Designing an antibody Fv against a MoaD/ThiS family protein

The target, a MoaD/ThiS family protein from Desulfobulbus sp.: MARIIIPFPFRKHTENRREVDIEGASLSQVIEGLVHRYPGLKTINDQPALLSVFINGRQVQGKTGEWDSVPLRSDDEVSLIIPIAGG

The starting Fv, with VH and VL each numbered sequentially: VH: EVQLLESGGGVVQPGGSLRLSCAASGFTFDNEYMNWVRQAPGRGLEWVSAIFTRVNIIYYADSVKGRFTISRDNSKNTLYLQMNSLRAEDTAVYYCAKEDIIYTDDVILDIIDYWGQGTLVTVSS VL: DIVMTQSPLSLPVTPGEPASISCRSSQSLSKSKSTPFIDWYLQKPGQSPQLLIYLVSNRLSGVPDRFSGSGSGTDFTLKISRVEAEDVGVYYCMQSTSEPPTFGQGTRLEIK

Every structure and binding change here is computed by a model that assesses predicted interfaces; none is measured.

Round 1. What does VH Phe52Val, in CDR-H2, do to the starting design? Prediction: The modelled interaction gets much weaker. The phenylalanine ring rests against target Phe8, Pro9 and Ile82, whereas the valine variant cannot be placed reliably on the target. Valine is probably too short to cover this hydrophobic patch. The starting design remains the incumbent, the best so far.

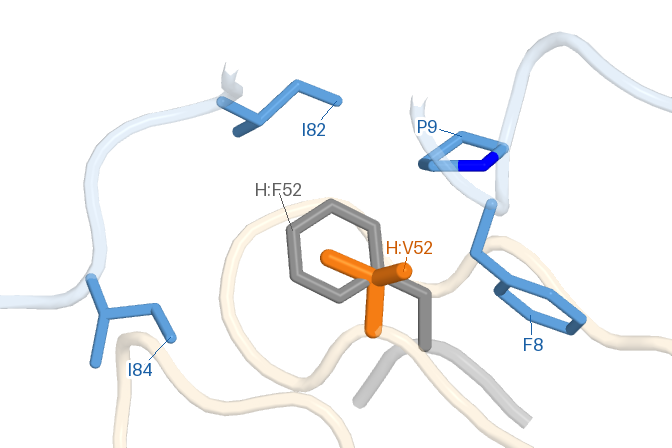
VH Phe52Val beside target Phe8, Pro9, Ile82 and Ile84, with the old side chain gray, the new one orange and target residues blue. Dashes in these pictures mark polar contacts in a single prediction; the description keeps to bonds found in a majority of the models.

Round 2. How does VH Ile101Leu + VH Asp106Arg, both in CDR-H3, fare? Prediction: The pair is expected to enhance affinity and is carried forward. VH Leu101 touches target Ile84, as isoleucine does. VH Arg106 keeps the backbone hydrogen bond to target Gly57, adds hydrogen bonds to Asn56 and the Asp75 backbone, and lies against Glu77 in a salt bridge. A long, positive side chain plausibly suits this acidic patch, though neither replacement is tested alone.

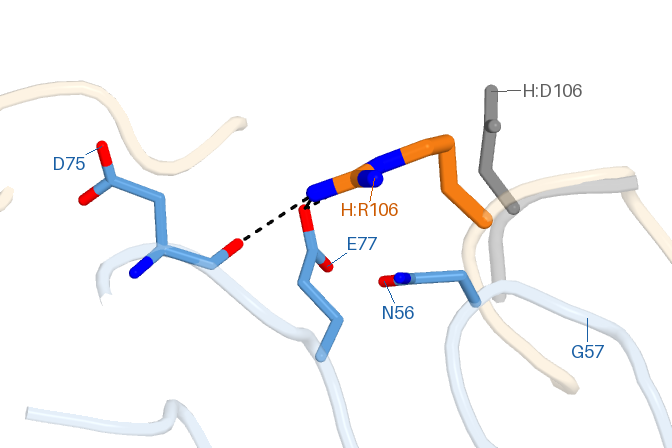
VH Asp106Arg with target Asn56, Gly57, Asp75 and Glu77.

Round 3. What follows from VH Tyr59Val + VH Leu101Met, in CDR-H2 and CDR-H3? Prediction: This variant is expected to be a much weaker binder, so the incumbent stays. VH Tyr59 lies against target Phe8 and Lys12 and hydrogen-bonds to their backbone, while VH Leu101 meets Ile84. The variant has no dependable binding arrangement to compare. Losing the tyrosine's ring and hydroxyl is a likely cause, but the methionine may contribute.

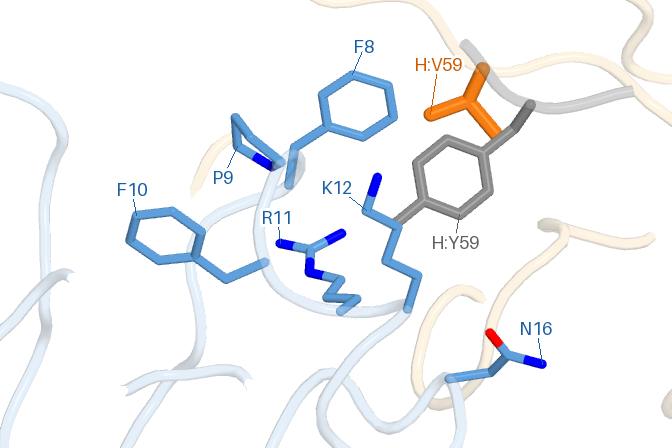
VH Tyr59Val near target Phe8, Arg11 and Lys12.

Round 4. In CDR-L3, what is the effect of VL Thr97Ser + VL Glu99Met? Prediction: The modelled interaction gets stronger, and both replacements join the incumbent. VL Ser97 preserves the backbone hydrogen bond with target Arg18. VL Met99 still touches target Arg11 and Asn16 and keeps the backbone bond to Asn16, but gives up glutamate's salt bridge to Arg11. These contacts do not explain the gain; perhaps methionine is less costly to shield from water.

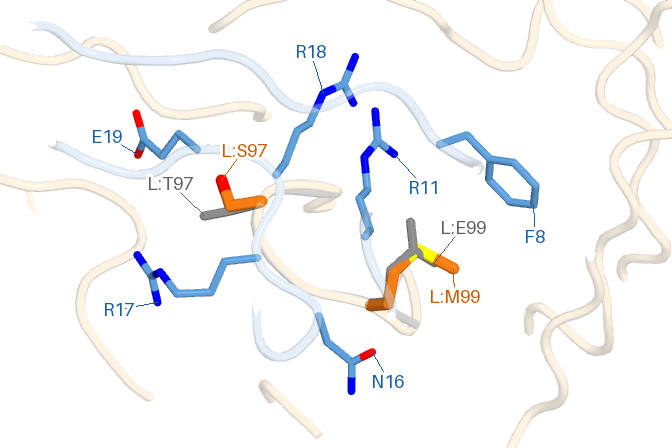
VL Thr97Ser + VL Glu99Met with target Arg11, Asn16 and Arg18.

Round 5. How does the design respond to VL Phe37Asn + VL Ser96Asp, in CDR-L1 and CDR-L3? Prediction: The pair is expected to reduce affinity sharply and is dropped. In the incumbent, VL Phe37 sits against target Arg3, Ile5, Arg18 and Glu19, and VL Ser96 hydrogen-bonds to Arg18. The variant's placement is uncertain. Aspartate could in principle pair with arginine, but the loss of the ring, a poorly accommodated charge or both may outweigh that attraction.

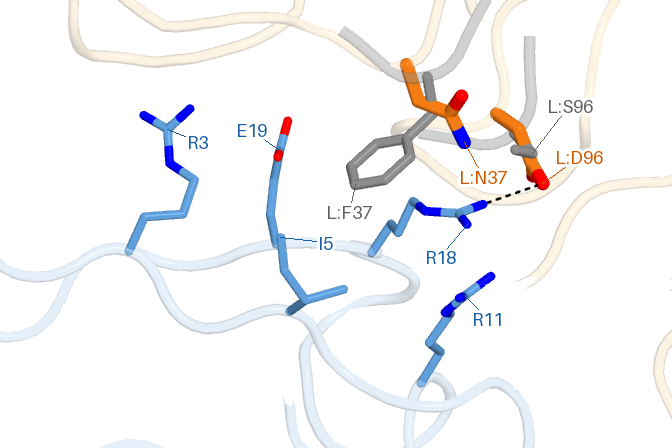
VL Phe37Asn + VL Ser96Asp among target Arg3, Ile5, Arg18 and Glu19.

Round 6. What happens with VH Tyr59Asn + VH Asp105Ser? Prediction: The modelled interaction gets far weaker, and the incumbent stands. VH Asn59 still touches target Lys12, but lacks tyrosine's packing against Phe8 and its hydrogen bonds to the backbone of Phe8, Arg11 and Lys12. VH Asn31 also loses its backbone bond to target Ala85. VH position 105, in CDR-H3, only grazes target Asn56 and Gly57 with either side chain, so the missing tyrosine is the likelier cause, though it is not isolated.

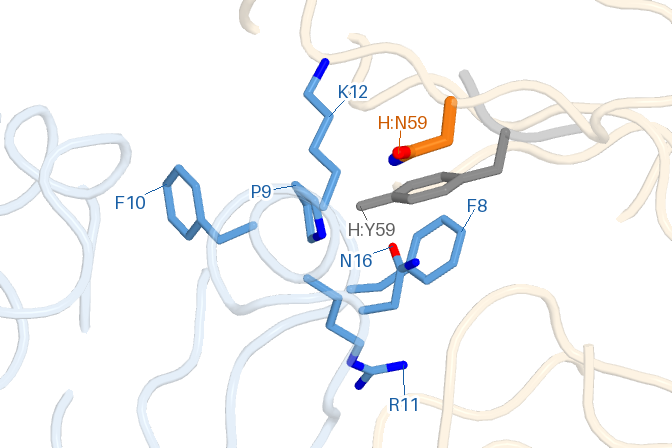
VH Tyr59Asn facing target Phe8, Arg11 and Lys12.

Round 7. How does VH Phe52Met compare with the incumbent? Prediction: It is expected to be a weaker binder and is not kept. Methionine retains contact with target Pro9 and Ile82 but loses Phe8, and the hydrogen bond from VH Lys98 to the target Ala85 backbone disappears. Taken with the valine result, this suggests that a long hydrophobic chain does part of the job, while an aromatic ring covers the patch more fully.

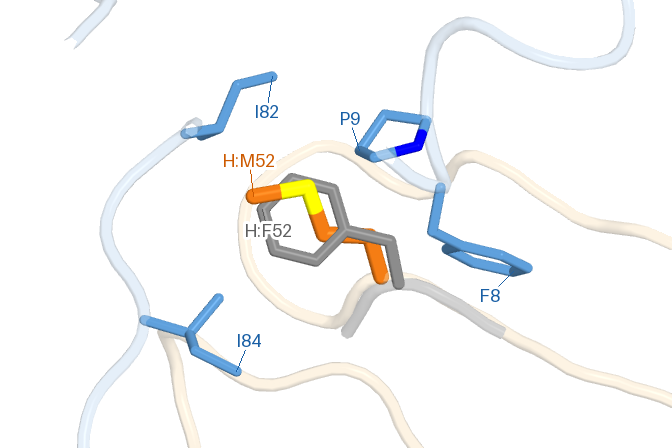
VH Phe52Met beside target Phe8, Pro9 and Ile82.

Round 8. What does VL Ser96Trp do in CDR-L3? Prediction: It is expected to reduce affinity, so serine stays. Serine hydrogen-bonds to target Arg18, whereas tryptophan only brushes Arg11 and Arg18. The large ring apparently finds no packing to repay the lost polar contact.

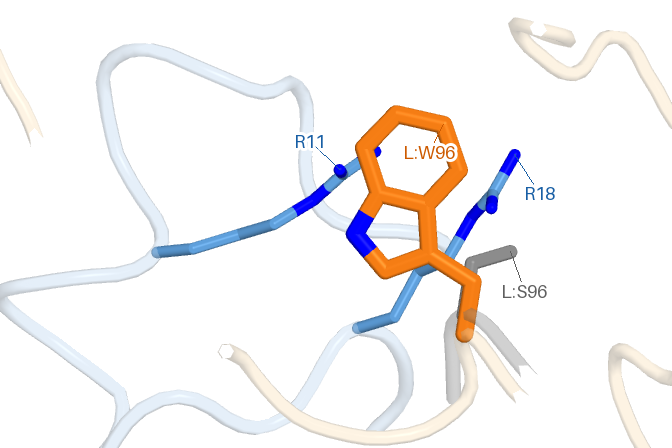
VL Ser96Trp with target Arg11 and Arg18.

Round 9. What comes of VH Asp110Glu, which lengthens an acidic side chain in CDR-H3? Prediction: The modelled interaction gets stronger, making this the new incumbent. Both acids form salt bridges with target Arg11 and Arg18 and a backbone hydrogen bond to Arg18. Elsewhere, VH Thr28 gains contact with target Ala85, VH Leu101 with Ile81, and VL Met99 with Phe8. In exchange, VH Lys98 loses its bond to target Ala85, VH Val107 its contact with Ile5, and VL Phe37 its contact with Arg3. The extra reach may preserve the charge pairing while neighbouring loops settle more favorably.

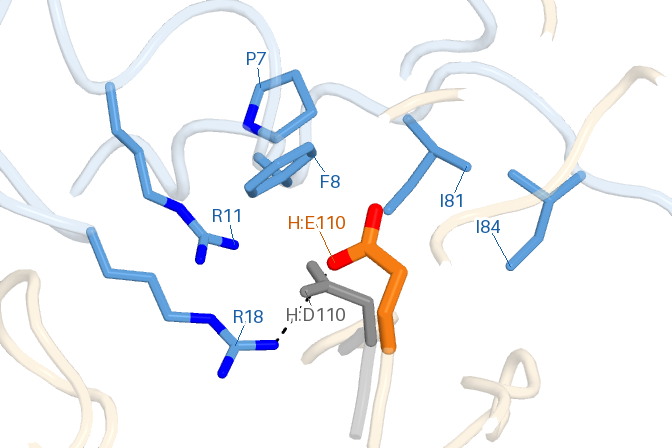
VH Asp110Glu amid target Phe8, Arg11, Arg18 and Ile81.

Round 10. How does VL Phe37Leu, in CDR-L1, affect the design? Prediction: The variant is expected to be a far weaker binder and is set aside. Phenylalanine spans target Ile5 and Arg18, but leucine reaches only Arg18. Also lost are the hydrogen bond from VL Ser30 to target Glu19 and the packing of VL Lys31 against Asp21 and VL Met99 against Phe8. Hydrophobicity alone seems insufficient, and the flat ring may help position the surrounding loops.

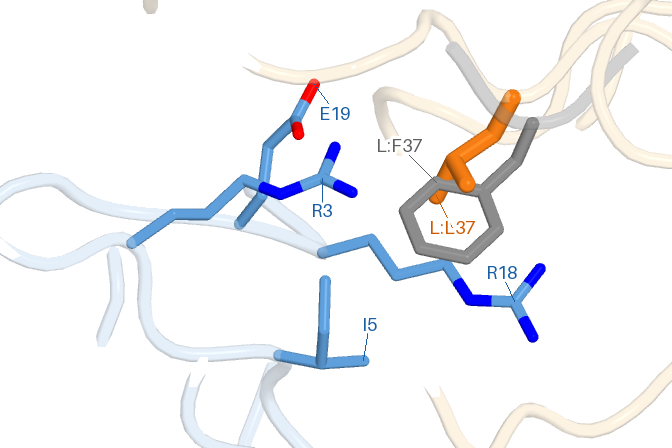
VL Phe37Leu near target Ile5, Arg18 and Glu19.

Round 11. What about VL Ser30Asp + VL Phe37Tyr, both in CDR-L1? Prediction: Together they are expected to reduce affinity greatly, and neither is retained. VL Ser30 hydrogen-bonds to target Arg3 and Glu19, while aspartate makes no lasting contact. VL Tyr37 keeps target Arg18 and both touches and hydrogen-bonds to Glu19, but loses Ile5. Several VH contacts come and go, including a lost bond from VH Arg106 to target Asn56. Repulsion between the new aspartate and target Glu19, or a ring displaced by its hydroxyl, could each be responsible.

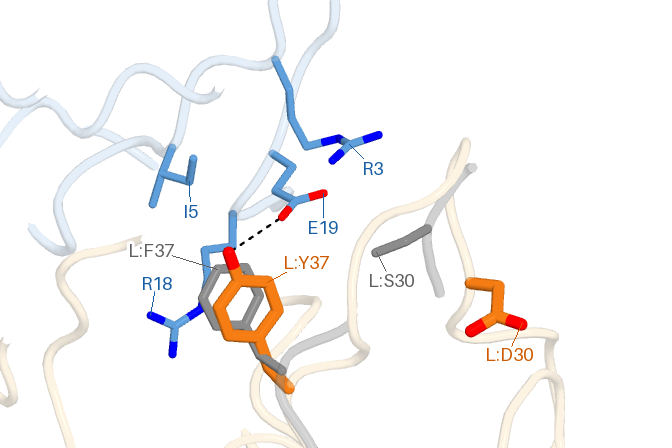
VL Ser30Asp + VL Phe37Tyr with target Arg3, Ile5, Arg18 and Glu19.

Round 12. What is the result of VH Phe27Leu, in CDR-H1? Prediction: The modelled interaction is essentially unchanged, and the incumbent remains. Phenylalanine only skims target Gly86 and Gly87, and leucine makes no consistent contact. There seems to be little to lose at this edge of the interface.

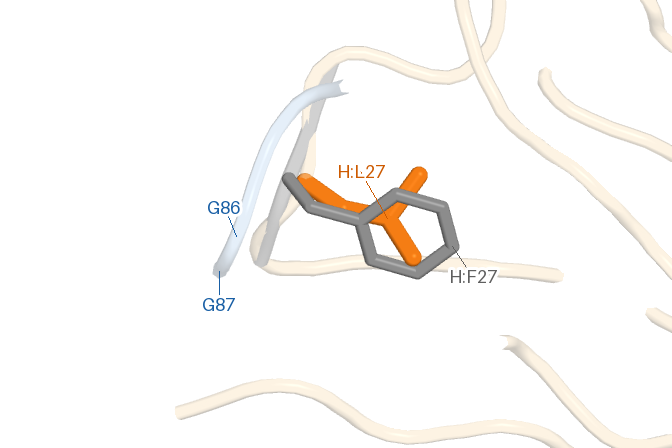
VH Phe27Leu beside target Gly86 and Gly87.

Round 13. In the same loop, how does VH Thr28Ser + VH Tyr33Trp fare? Prediction: The modelled interaction gets much weaker, so the pair is discarded. VH Ser28 loses most of threonine's contact with target Ala85. VH Trp33 meets target Phe8, Pro9 and Ile84 as tyrosine does, but VH Phe52 comes away from Phe8 and Pro9, and VH Ile58 loses its backbone bond to Lys12. The larger ring may crowd its neighbours, although the effects of the two replacements cannot be separated.

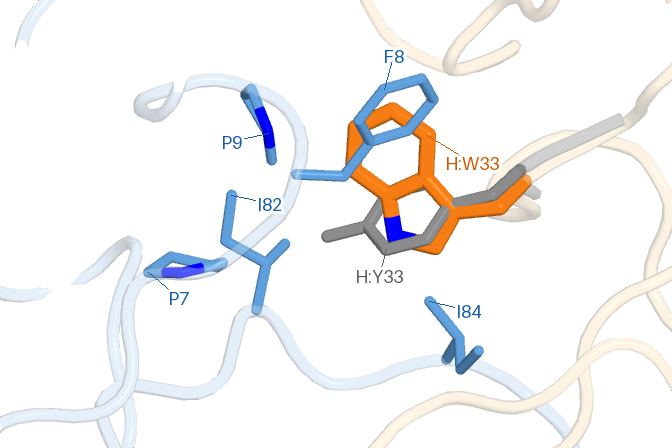
VH Tyr33Trp with target Phe8, Pro9 and Ile84.

Round 14. What does VH Ile58Val do in CDR-H2? Prediction: Affinity is expected to stay about the same, and the incumbent keeps isoleucine. Either residue hydrogen-bonds to target Lys12 through its own backbone, which probably explains why trimming the side chain matters little.

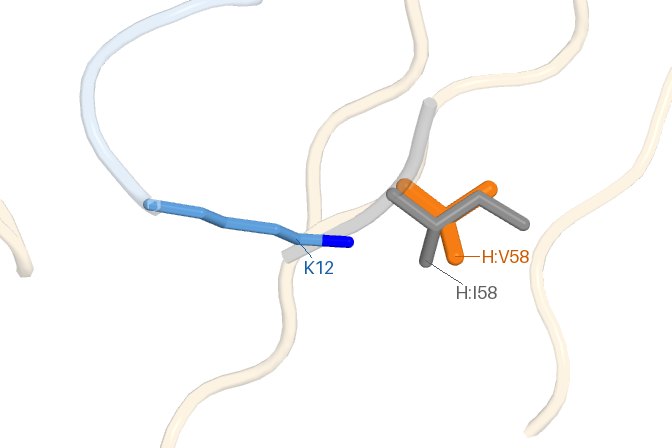
VH Ile58Val next to target Lys12.

Round 15. How does VH Ile108Thr + VL Met99Tyr, in CDR-H3 and CDR-L3, compare? Prediction: This design is expected to be a weaker binder and is not adopted. VH Thr108 keeps isoleucine's contacts with target Phe54 and Ile81 and its backbone bond to Ser79, but no longer packs against Ser79. VL Tyr99 matches methionine's contacts with target Phe8, Arg11 and Asn16, and VL Phe37 regains Arg3. The smaller, polar threonine may suit its largely hydrophobic surroundings less well, but a cost from the tyrosine cannot be excluded.

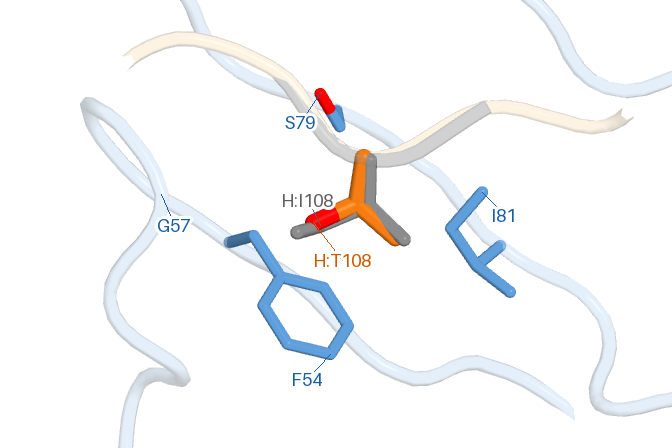
VH Ile108Thr against target Phe54, Ser79 and Ile81.

The overall best is the incumbent from round 9, which is expected to be a much stronger binder than the start. It carries VH Ile101Leu + VH Asp106Arg + VH Asp110Glu + VL Thr97Ser + VL Glu99Met.

Its sequence: VH: EVQLLESGGGVVQPGGSLRLSCAASGFTFDNEYMNWVRQAPGRGLEWVSAIFTRVNIIYYADSVKGRFTISRDNSKNTLYLQMNSLRAEDTAVYYCAKEDLIYTDRVILEIIDYWGQGTLVTVSS VL: DIVMTQSPLSLPVTPGEPASISCRSSQSLSKSKSTPFIDWYLQKPGQSPQLLIYLVSNRLSGVPDRFSGSGSGTDFTLKISRVEAEDVGVYYCMQSSSMPPTFGQGTRLEIK

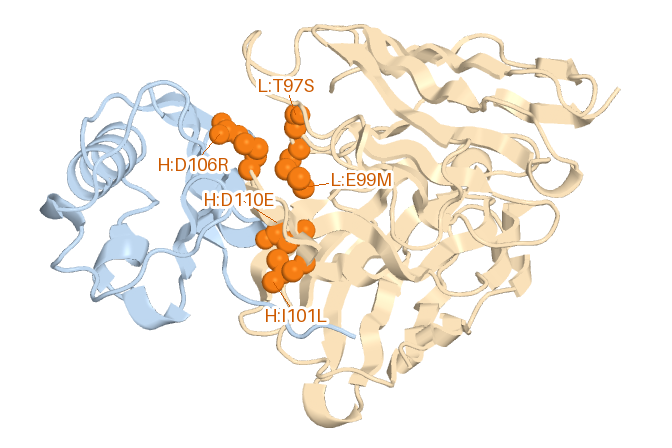
The whole final complex, with the target pale blue, the binder pale orange and side chains that differ from the start as orange spheres.

Against this target, the predictions favor aromatic side chains of the appropriate size. VH Tyr33, Phe52 and Tyr59 gather around target Phe8, with VH Tyr59 also bonding to the target backbone, while VL Phe37 spans target Ile5 and Arg18. Nonpolar chains complete the packing in the best design: VH Leu101 and Ile108 cover the surface formed by target Phe54, Ile81 and Ile84, and VL Met99 lies along target Phe8, Arg11 and Asn16.

For polar contacts, the predictions favor long side chains of complementary charge: glutamate at VH 110 for target Arg11 and Arg18 and, on the evidence of a paired replacement, arginine at VH 106 for target Glu77. Small hydrogen-bonding serines appear to suit VL 30 and 96.

The predictions argue against removing the rings at VH 52 and VL 37, even for other hydrophobic side chains, and against tryptophan at VL 96. Paired rounds suggest, less certainly, avoiding smaller residues at VH 59 and 108, a larger ring at VH 33, an added hydroxyl at VL 37, and acids at VL 30 or 96.